Recognition of EutP by a helical minibinder

This site on the ethanolamine utilization protein EutP, from Bacillota, sets prolines, aromatic rings and aliphatic side chains beside lysine and arginines. A binder must cover the nonpolar surface while leaving the neighboring charges paired or solvated. Here a 68-residue minibinder meets the site with two helices. All structures are computed, and every effect on binding is a prediction, not a measurement.

Target sequence: MHDSKILLIGGVGTGKTTLKQALSDLPLIYQKTQALNFSEVFIDCPGEYLEIPRYYHVIIDLSHQVSEIWALQDATKTYLTYPPKFVRVFRKPVIGVITKIDLPQANLEAARSFLNNAGIAQPFYEISALHKKNIQILRTRIECLTK

Starting binder: GLSDKERQARIAELERQMRTLDAGIDYLFSLPVESEKSRDQIVHNALKLWQKWGEAAQQLEALKRAGQ

Here is the predicted structure of the unmutated complex.
Amino acid sequence: MHDSKILLIGGVGTGKTTLKQALSDLPLIYQKTQALNFSEVFIDCPGEYLEIPRYYHVIIDLSHQVSEIWALQDATKTYLTYPPKFVRVFRKPVIGVITKIDLPQANLEAARSFLNNAGIAQPFYEISALHKKNIQILRTRIECLTK
Amino acid sequence: GLSDKERQARIAELERQMRTLDAGIDYLFSLPVESEKSRDQIVHNALKLWQKWGEAAQQLEALKRAGQ
């Protein structure tokens, strides 16, 4: 709990709440692992802070309190969310998560390009939280961090 | 408003400005980090460039939307 947290960043409406709920709904994989308290795993950053650069220092300060950062990119966005090389201000690993891949207007190529522009390295986790598609890998990642 | 020719010229100028800012950001993050002070100065300068980049990006988005 105290030592392993994830900073969840992403613009308004990228599905941060839905992803957290979907991850908490998955059944236990390891009977030897103590149950996770998902309310204490994530530090949320309001999506509006990415739209106002003077608040970027708040995001940087929050990043000091976590083991890694998950940067969400809505696959339906048609414009950049993250500024160029944004990842370079963080001293923690940044994991790219592309959300809403199930929607008809999803554009995975554009979403990958936006994350690349921010300097976020592959692999990107391309998921649908609503349909619980591809989220097990993220659940496993949380369990490894919180051991 | 702007004529189509004027709008396209402004779009091109904003895109050039954003490429210039991106290059400046790349330069900042290429500098050696020899102390916490030098790192803080690099981050401080990057925040300034990101502010200008964000302002240009907002103007660019508005101009592209107006042409539709």
């Amino acid at each position: 709990m105290h030592d392993s947290k994830i900073l969840l960043i992403g613009g308004v409406g990228t599905g941060k709440t839905t992803l957290k709920q979907a991850l908490s709904d998955l059944p236990l994989i390891y009977q030897k692992t103590q149950a996770l308290n998902f309310s204490e795993v994530f530090i949320d950053c309001p999506g509006e802070y990415l739209e106002i650069p003077r608040y970027y220092h708040v995001i940087i300060d929050l990043s000091h309190q976590v083991s890694e950062i998950w940067a969400l990119q809505d696959a339906t966005k048609t414009y950049l969310t993250y500024p160029p090389k944004f990842v370079r201000v963080f001293r923690k690993p940044v994991i790219g998560v592309i959300t809403k891949i199930d929607l008809p207007q999803a554009n995975l190529e554009a979403a990958r390009s936006f994350l690349n522009n921010a300097g976020i390295a592959q692999p990107f986790y391309e998921i649908s939280a609503l349909h619980k598609k591809n989220i097990q890998i993220l659940r496993t990642r949380i369990e490894c961090l919180t051991k | 408003g702007l004529s189509d020719k004027e709008r396209q010229a402004r779009i091109a100028e904003l895109e050039r400005q954003m490429r210039t800012l991106d290059a400046g950001i790349d330069y900042l993050f290429s500098l050696p980090v020899e102390s916490e002070k030098s790192r803080d100065q690099i981050v401080h300068n990057a925040l300034k460039l990101w502010q200008k980049w964000g302002e240009a990006a907002q103007q660019l988005e508005a101009l592209k939307r107006a042409g539709q």

On the binder's first helix, Asp22, Ile25, Asp26 and Phe29 face target Pro84, Lys85 and Arg88. Its second helix runs from target Arg91 past Val89, Phe86 and Tyr56 to Tyr79. All substitutions are in the binder.

1. E36W underperforms the starting design in silico. Binder Glu36, on the second helix, forms a salt bridge with target Arg91, whereas tryptophan finds no lasting partner. The likely cost is an ion pair surrendered with no nonpolar contact in return.

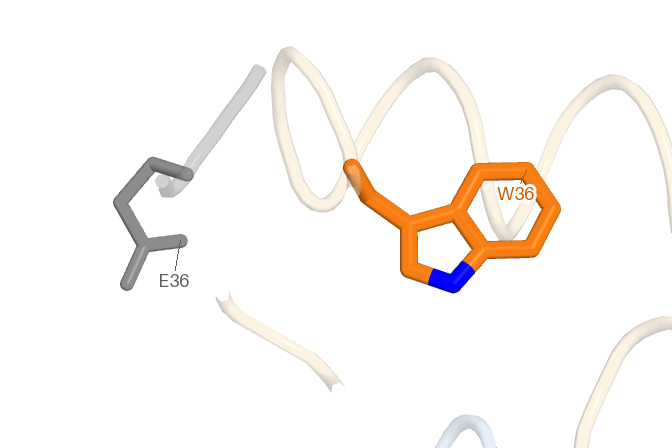
E36W, with the old binder laid onto the new pose, the old side chain gray and the new one orange; target residues, blue in close-ups, are too distant to appear. Dashes in these pictures mark polar contacts in a single prediction; a bond that most other predictions lack is treated as absent in the text.

2. Together, I25H, E36A and Q51Y are predicted to impair binding severely. Binder Ile25 originally rests against target Pro84 and Lys85, while binder Gln51 grazes target Pro53. The mutant cannot be placed reliably, so its contacts are unknown, although alanine cannot supply the salt bridge to target Arg91.

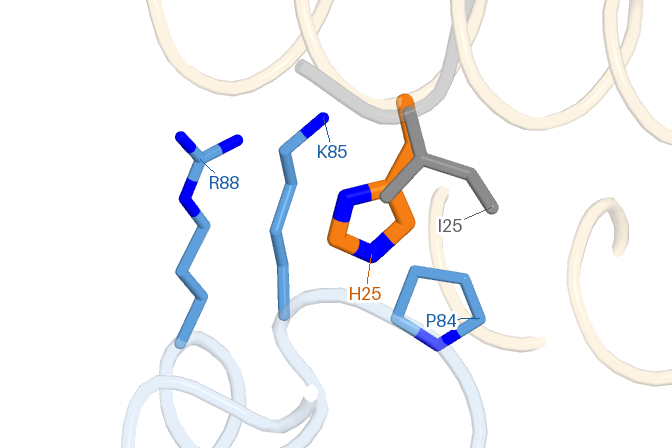
I25H, with target Pro84, Lys85 and Arg88.

3. R39E is computed to be unfavorable. Binder Arg39, on the second helix, lies against target Arg91 despite their like charges and hydrogen-bonds to the backbone of target Val89. Glutamate pairs with Arg91, but the backbone bond disappears, as does the salt bridge from binder Glu36. The charge reversal seems merely to trade one ion pair for another while sacrificing arginine's contacts.

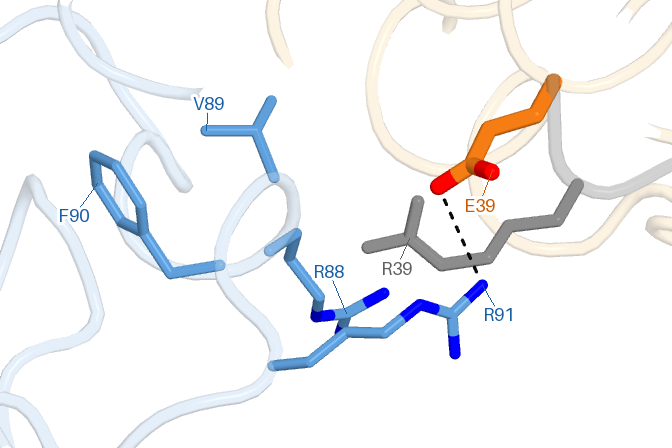
R39E, with target Arg88, Val89, Phe90 and Arg91.

4. The mutant with D26P, F29W and R39Q scores far below the starting design. No dependable binding geometry emerges. Proline removes the carboxylate that pairs with target Lys85 and may distort the first helix, but the binder side chains meeting target Arg88 and Arg91 also change, so the blame cannot be divided.

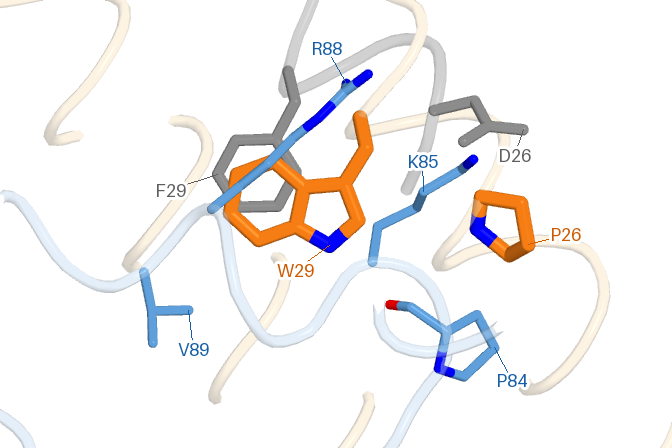
F29W and D26P, with target Pro84, Lys85, Arg88 and Val89.

5. W50F is predicted to improve binding greatly, giving a new best design so far. On the second helix, phenylalanine keeps tryptophan's contacts with target Tyr56, Pro83, Phe86 and Val89 but lacks its hydrogen bond to the Pro84 backbone. Binder Leu47 now reaches target Ile60, binder Gln51 meets target Arg54, and binder Gln58 hydrogen-bonds to the backbone of target Glu51, although binder Ile25 leaves target Lys85. The smaller ring may let the helix settle more closely.

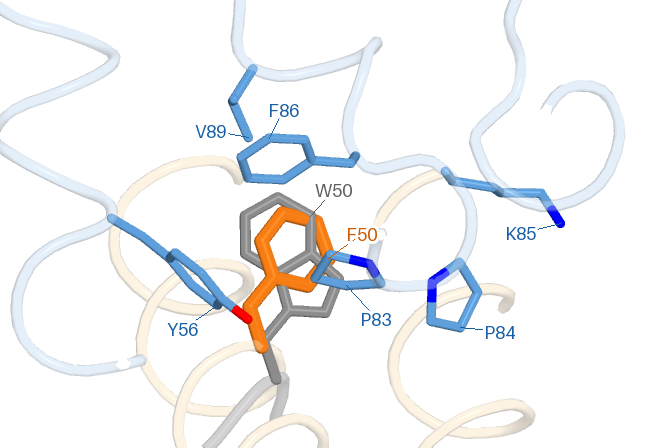
W50F, with target Tyr56, Pro83, Pro84, Phe86 and Val89.

6. F29W with R39K is predicted to be strongly deleterious relative to the Phe50 design. Tryptophan retains phenylalanine's contacts with target Lys85 and Arg88 and adds Val89. Lysine keeps a positive charge near target Arg91 but loses arginine's packing there, possibly leaving the repulsion uncompensated.

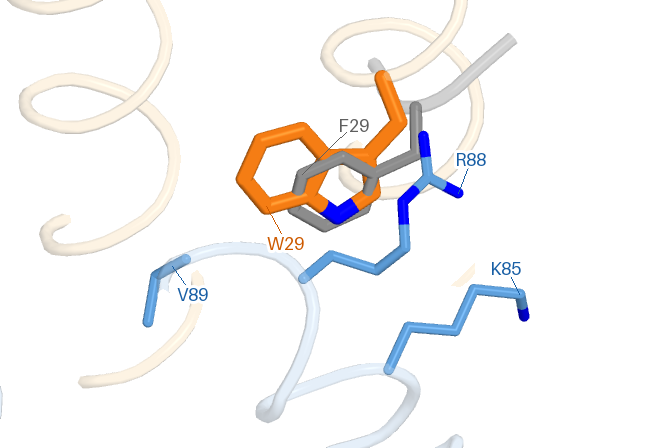
F29W, with target Lys85, Arg88 and Val89.

7. Q51E is predicted to be neutral and is not kept. Glutamine and glutamate are similar in shape, and both lie against target Pro53 and Arg54. The added charge forms no salt bridge with that arginine, consistent with the lack of effect.

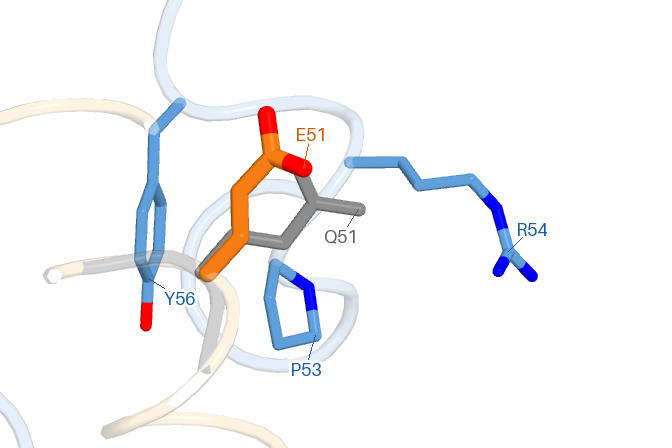
Q51E, with target Pro53, Arg54 and Tyr56.

8. R39K alone scores below the best design so far. Both side chains touch target Arg91 and bring a like charge close to it, so the contacts do not explain the loss. Arginine's flat guanidinium may suit this neighbor better. The larger loss in mutant 6 suggests that F29W adds a penalty there.

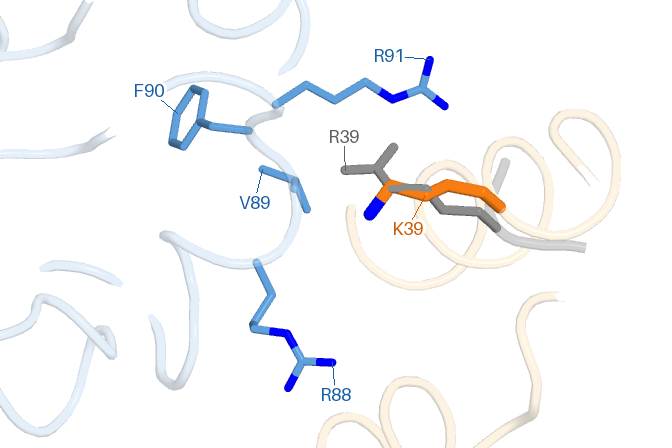
R39K, with target Arg88, Val89, Phe90 and Arg91.

9. The combination of I25V, F29V and Q58H is computed to be highly unfavorable. Binder position 25 shifts from target Pro84 to Lys85. Binder Val29 touches target Arg88 and makes a backbone hydrogen bond to it but loses Lys85, and histidine gives up the bond to target Glu51. New contacts from binder Asp22 and Asp26 to target Lys85 apparently cannot compensate.

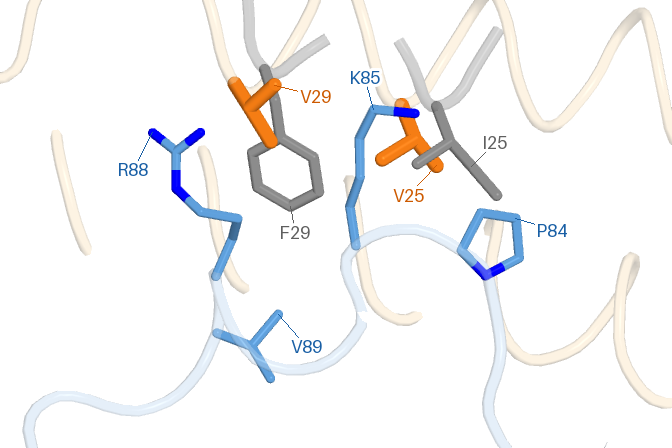
F29V and I25V, with target Pro84, Lys85, Arg88 and Val89.

10. With F29W, R39I and W53V, the binder underperforms by a wide margin in silico. Binder Trp53, on the second helix, normally covers the target loop at Leu80, Tyr82, Pro83 and Pro84, a span probably beyond valine. The mutant's placement is uncertain, however, and the other substitutions may contribute.

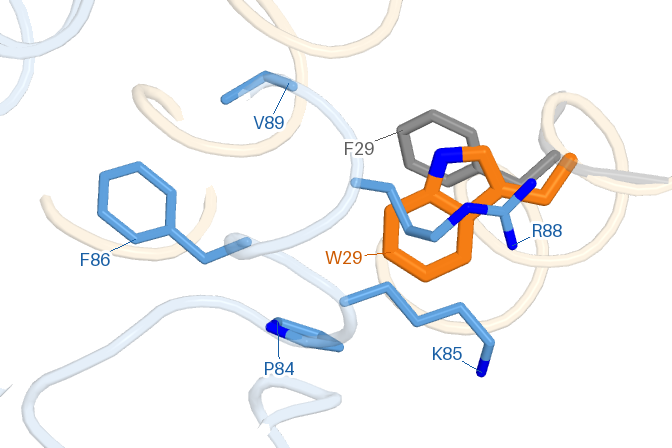
F29W, with the mutant laid onto the earlier pose beside target Lys85, Arg88 and Val89.

11. W53K and G54V together are predicted to impair binding sharply. The model settles on no trustworthy arrangement. Lysine replaces a broad ring with a charged chain at the nonpolar loop, while valine may crowd target Pro53 and Tyr56, which glycine only brushes.

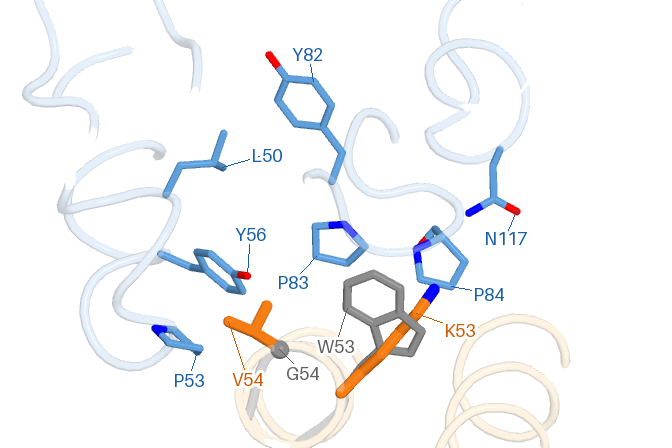
W53K and G54V, with the mutant laid onto the earlier pose beside target Pro53, Tyr56, Tyr82, Pro83 and Pro84.

12. The mutant carrying R39D, F50A and W53F scores far below the best design so far. Its contacts cannot be assigned with confidence. Alanine would largely vacate the space by target Phe86 and Val89, phenylalanine offers the loop less surface than tryptophan, and aspartate lacks arginine's reach. Any of these could matter.

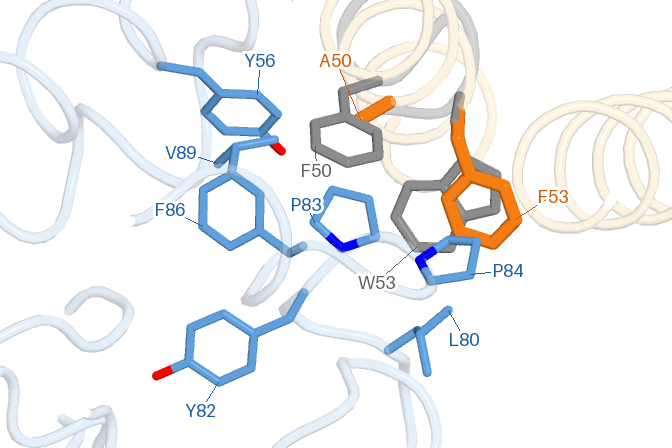
W53F and F50A, with target Tyr56, Leu80, Pro83, Phe86 and Val89.

13. D22K with G54A is predicted to be beneficial, and both are carried forward. Binder Asp22 only skims target Pro84, whereas the longer lysine lies against it, despite the nearby charge of target Lys85. Alanine makes firmer contact with target Pro53 than glycine does and generally stabilizes helices. Either substitution, or both, could supply the gain.

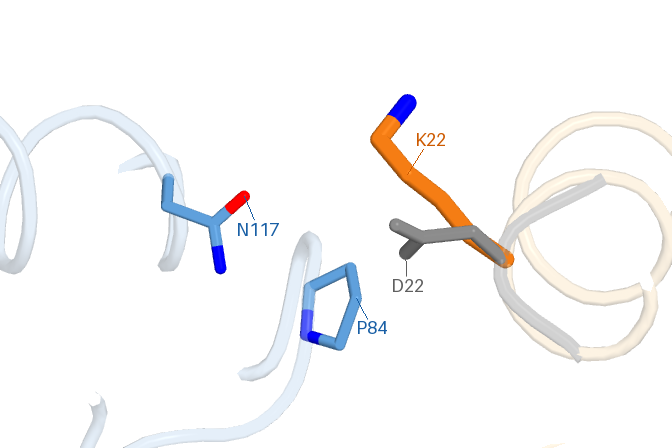
D22K, with target Pro84 and Asn117.

14. Against this new best design, I25E, D26E and R39H are jointly computed to be very unfavorable. Binder Glu25 scarcely reaches target Pro84, where isoleucine offers nonpolar contact. Binder Glu26 keeps aspartate's charge but loses its salt bridge to target Lys85, suggesting that length matters. Histidine touches and hydrogen-bonds to target Arg91 but drops arginine's bond to the Val89 backbone.

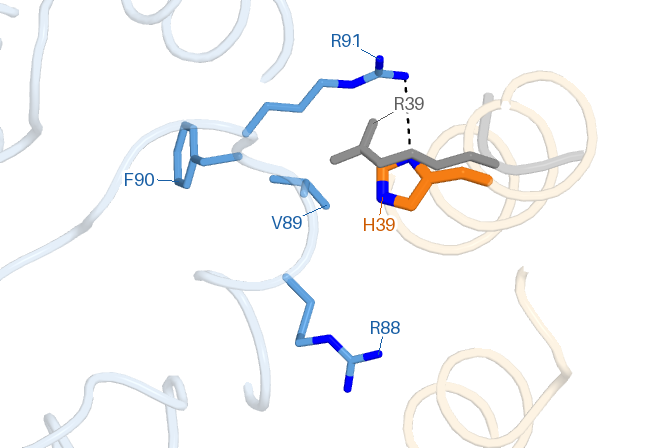
R39H, with target Arg88, Val89, Phe90 and Arg91.

15. I25L with Q51W underperforms heavily in silico. Leucine preserves the contact with target Pro84, while tryptophan keeps target Pro53 and loses Arg54. The charge of binder Lys22 also moves away from target Lys85. These modest shifts do not readily explain so large a loss.

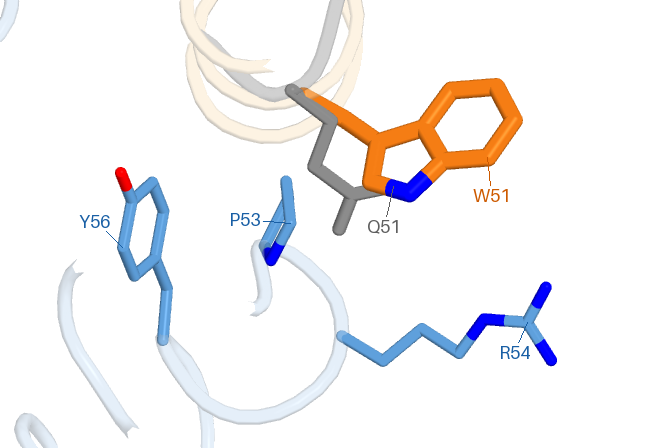
Q51W, with target Pro53, Arg54 and Tyr56.

16. The mutant with F50M, Q51E and L60K outperforms the best design so far in silico and replaces it. Methionine retains target Pro83, Phe86 and Val89 but releases Tyr56, which binder Leu47 and Glu51 now touch, the latter leaving target Arg54. Binder Arg39 gains a hydrogen bond to the backbone of target Arg88, binder Trp53 loses target Tyr82, and neither residue at binder position 60 makes a persistent contact. Flexible methionine may permit this repacking, but its effect is not isolated.

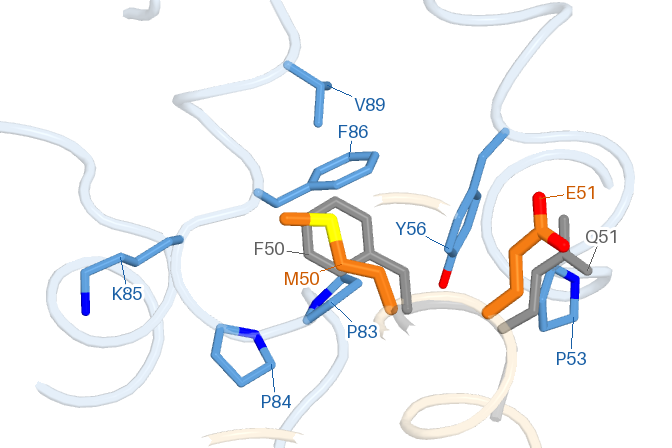
F50M and Q51E, with target Pro53, Tyr56, Pro83, Phe86 and Val89.

17. I25K with F29M is predicted to be highly deleterious. The binder adopts a different pose, in which these positions leave target Pro84, Lys85 and Arg88. Lysine instead meets target Thr140 and pairs with Glu143, while methionine lies against target Glu143, Cys144 and Lys147, with a backbone hydrogen bond to the last. The original nonpolar pair probably helps locate the first helix.

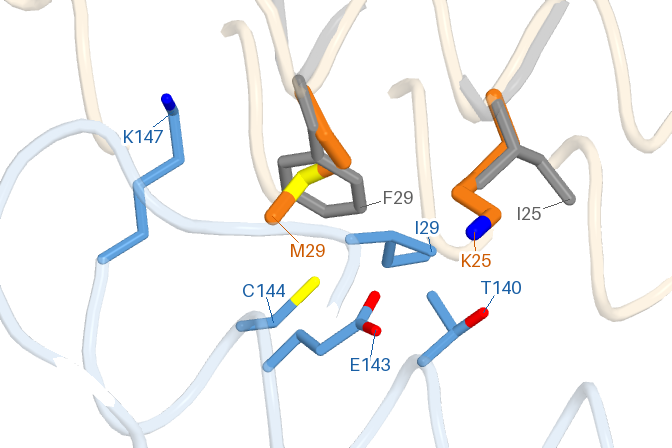
F29M and I25K, with the old binder laid onto the new pose beside target Thr140, Glu143, Cys144 and Lys147.

The best design overall is mutant 16, which differs from the start by D22K, W50M, Q51E, G54A and L60K. It scores far above the starting design, with a confidently predicted interface.

Final binder: GLSDKERQARIAELERQMRTLKAGIDYLFSLPVESEKSRDQIVHNALKLMEKWAEAAQQKEALKRAGQ

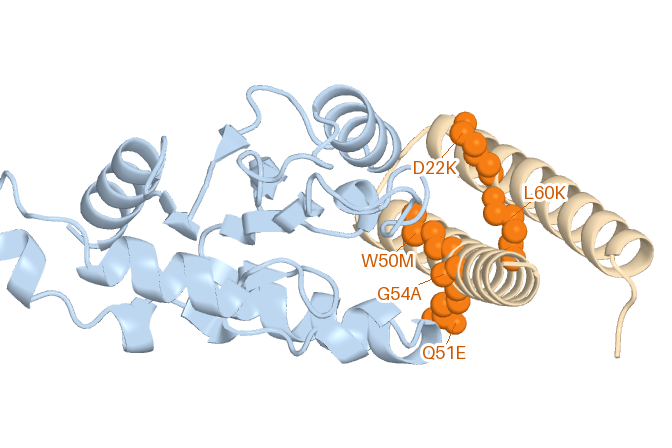
The final complex, with the target pale blue, the binder pale orange and side chains that differ from the start as orange spheres.

The predictions favor a nonpolar center of moderate bulk: methionine or phenylalanine rather than tryptophan at binder position 50, against target Pro83, Phe86 and Val89. Around it, binder Trp53 covers the target's proline loop, binder Leu47 meets target Tyr56 and Ile60, and a small alanine at binder position 54 fits target Pro53. Binder position 51 accepts glutamine or glutamate. On the first helix, Lys22, Ile25 and Phe29 supply hydrocarbon surface to target Pro84, Lys85 and Arg88.

At the charged edge, the predictions favor binder Asp26 opposite target Lys85 and binder Glu36 opposite target Arg91, with arginine at binder position 39 despite its like charge. Single substitutions argue against tryptophan at binder position 36 and glutamate or lysine at 39. Combined substitutions, which are less conclusive, argue against replacing binder Ile25, Asp26, Phe29 or Trp53, or cutting position 50 back to alanine.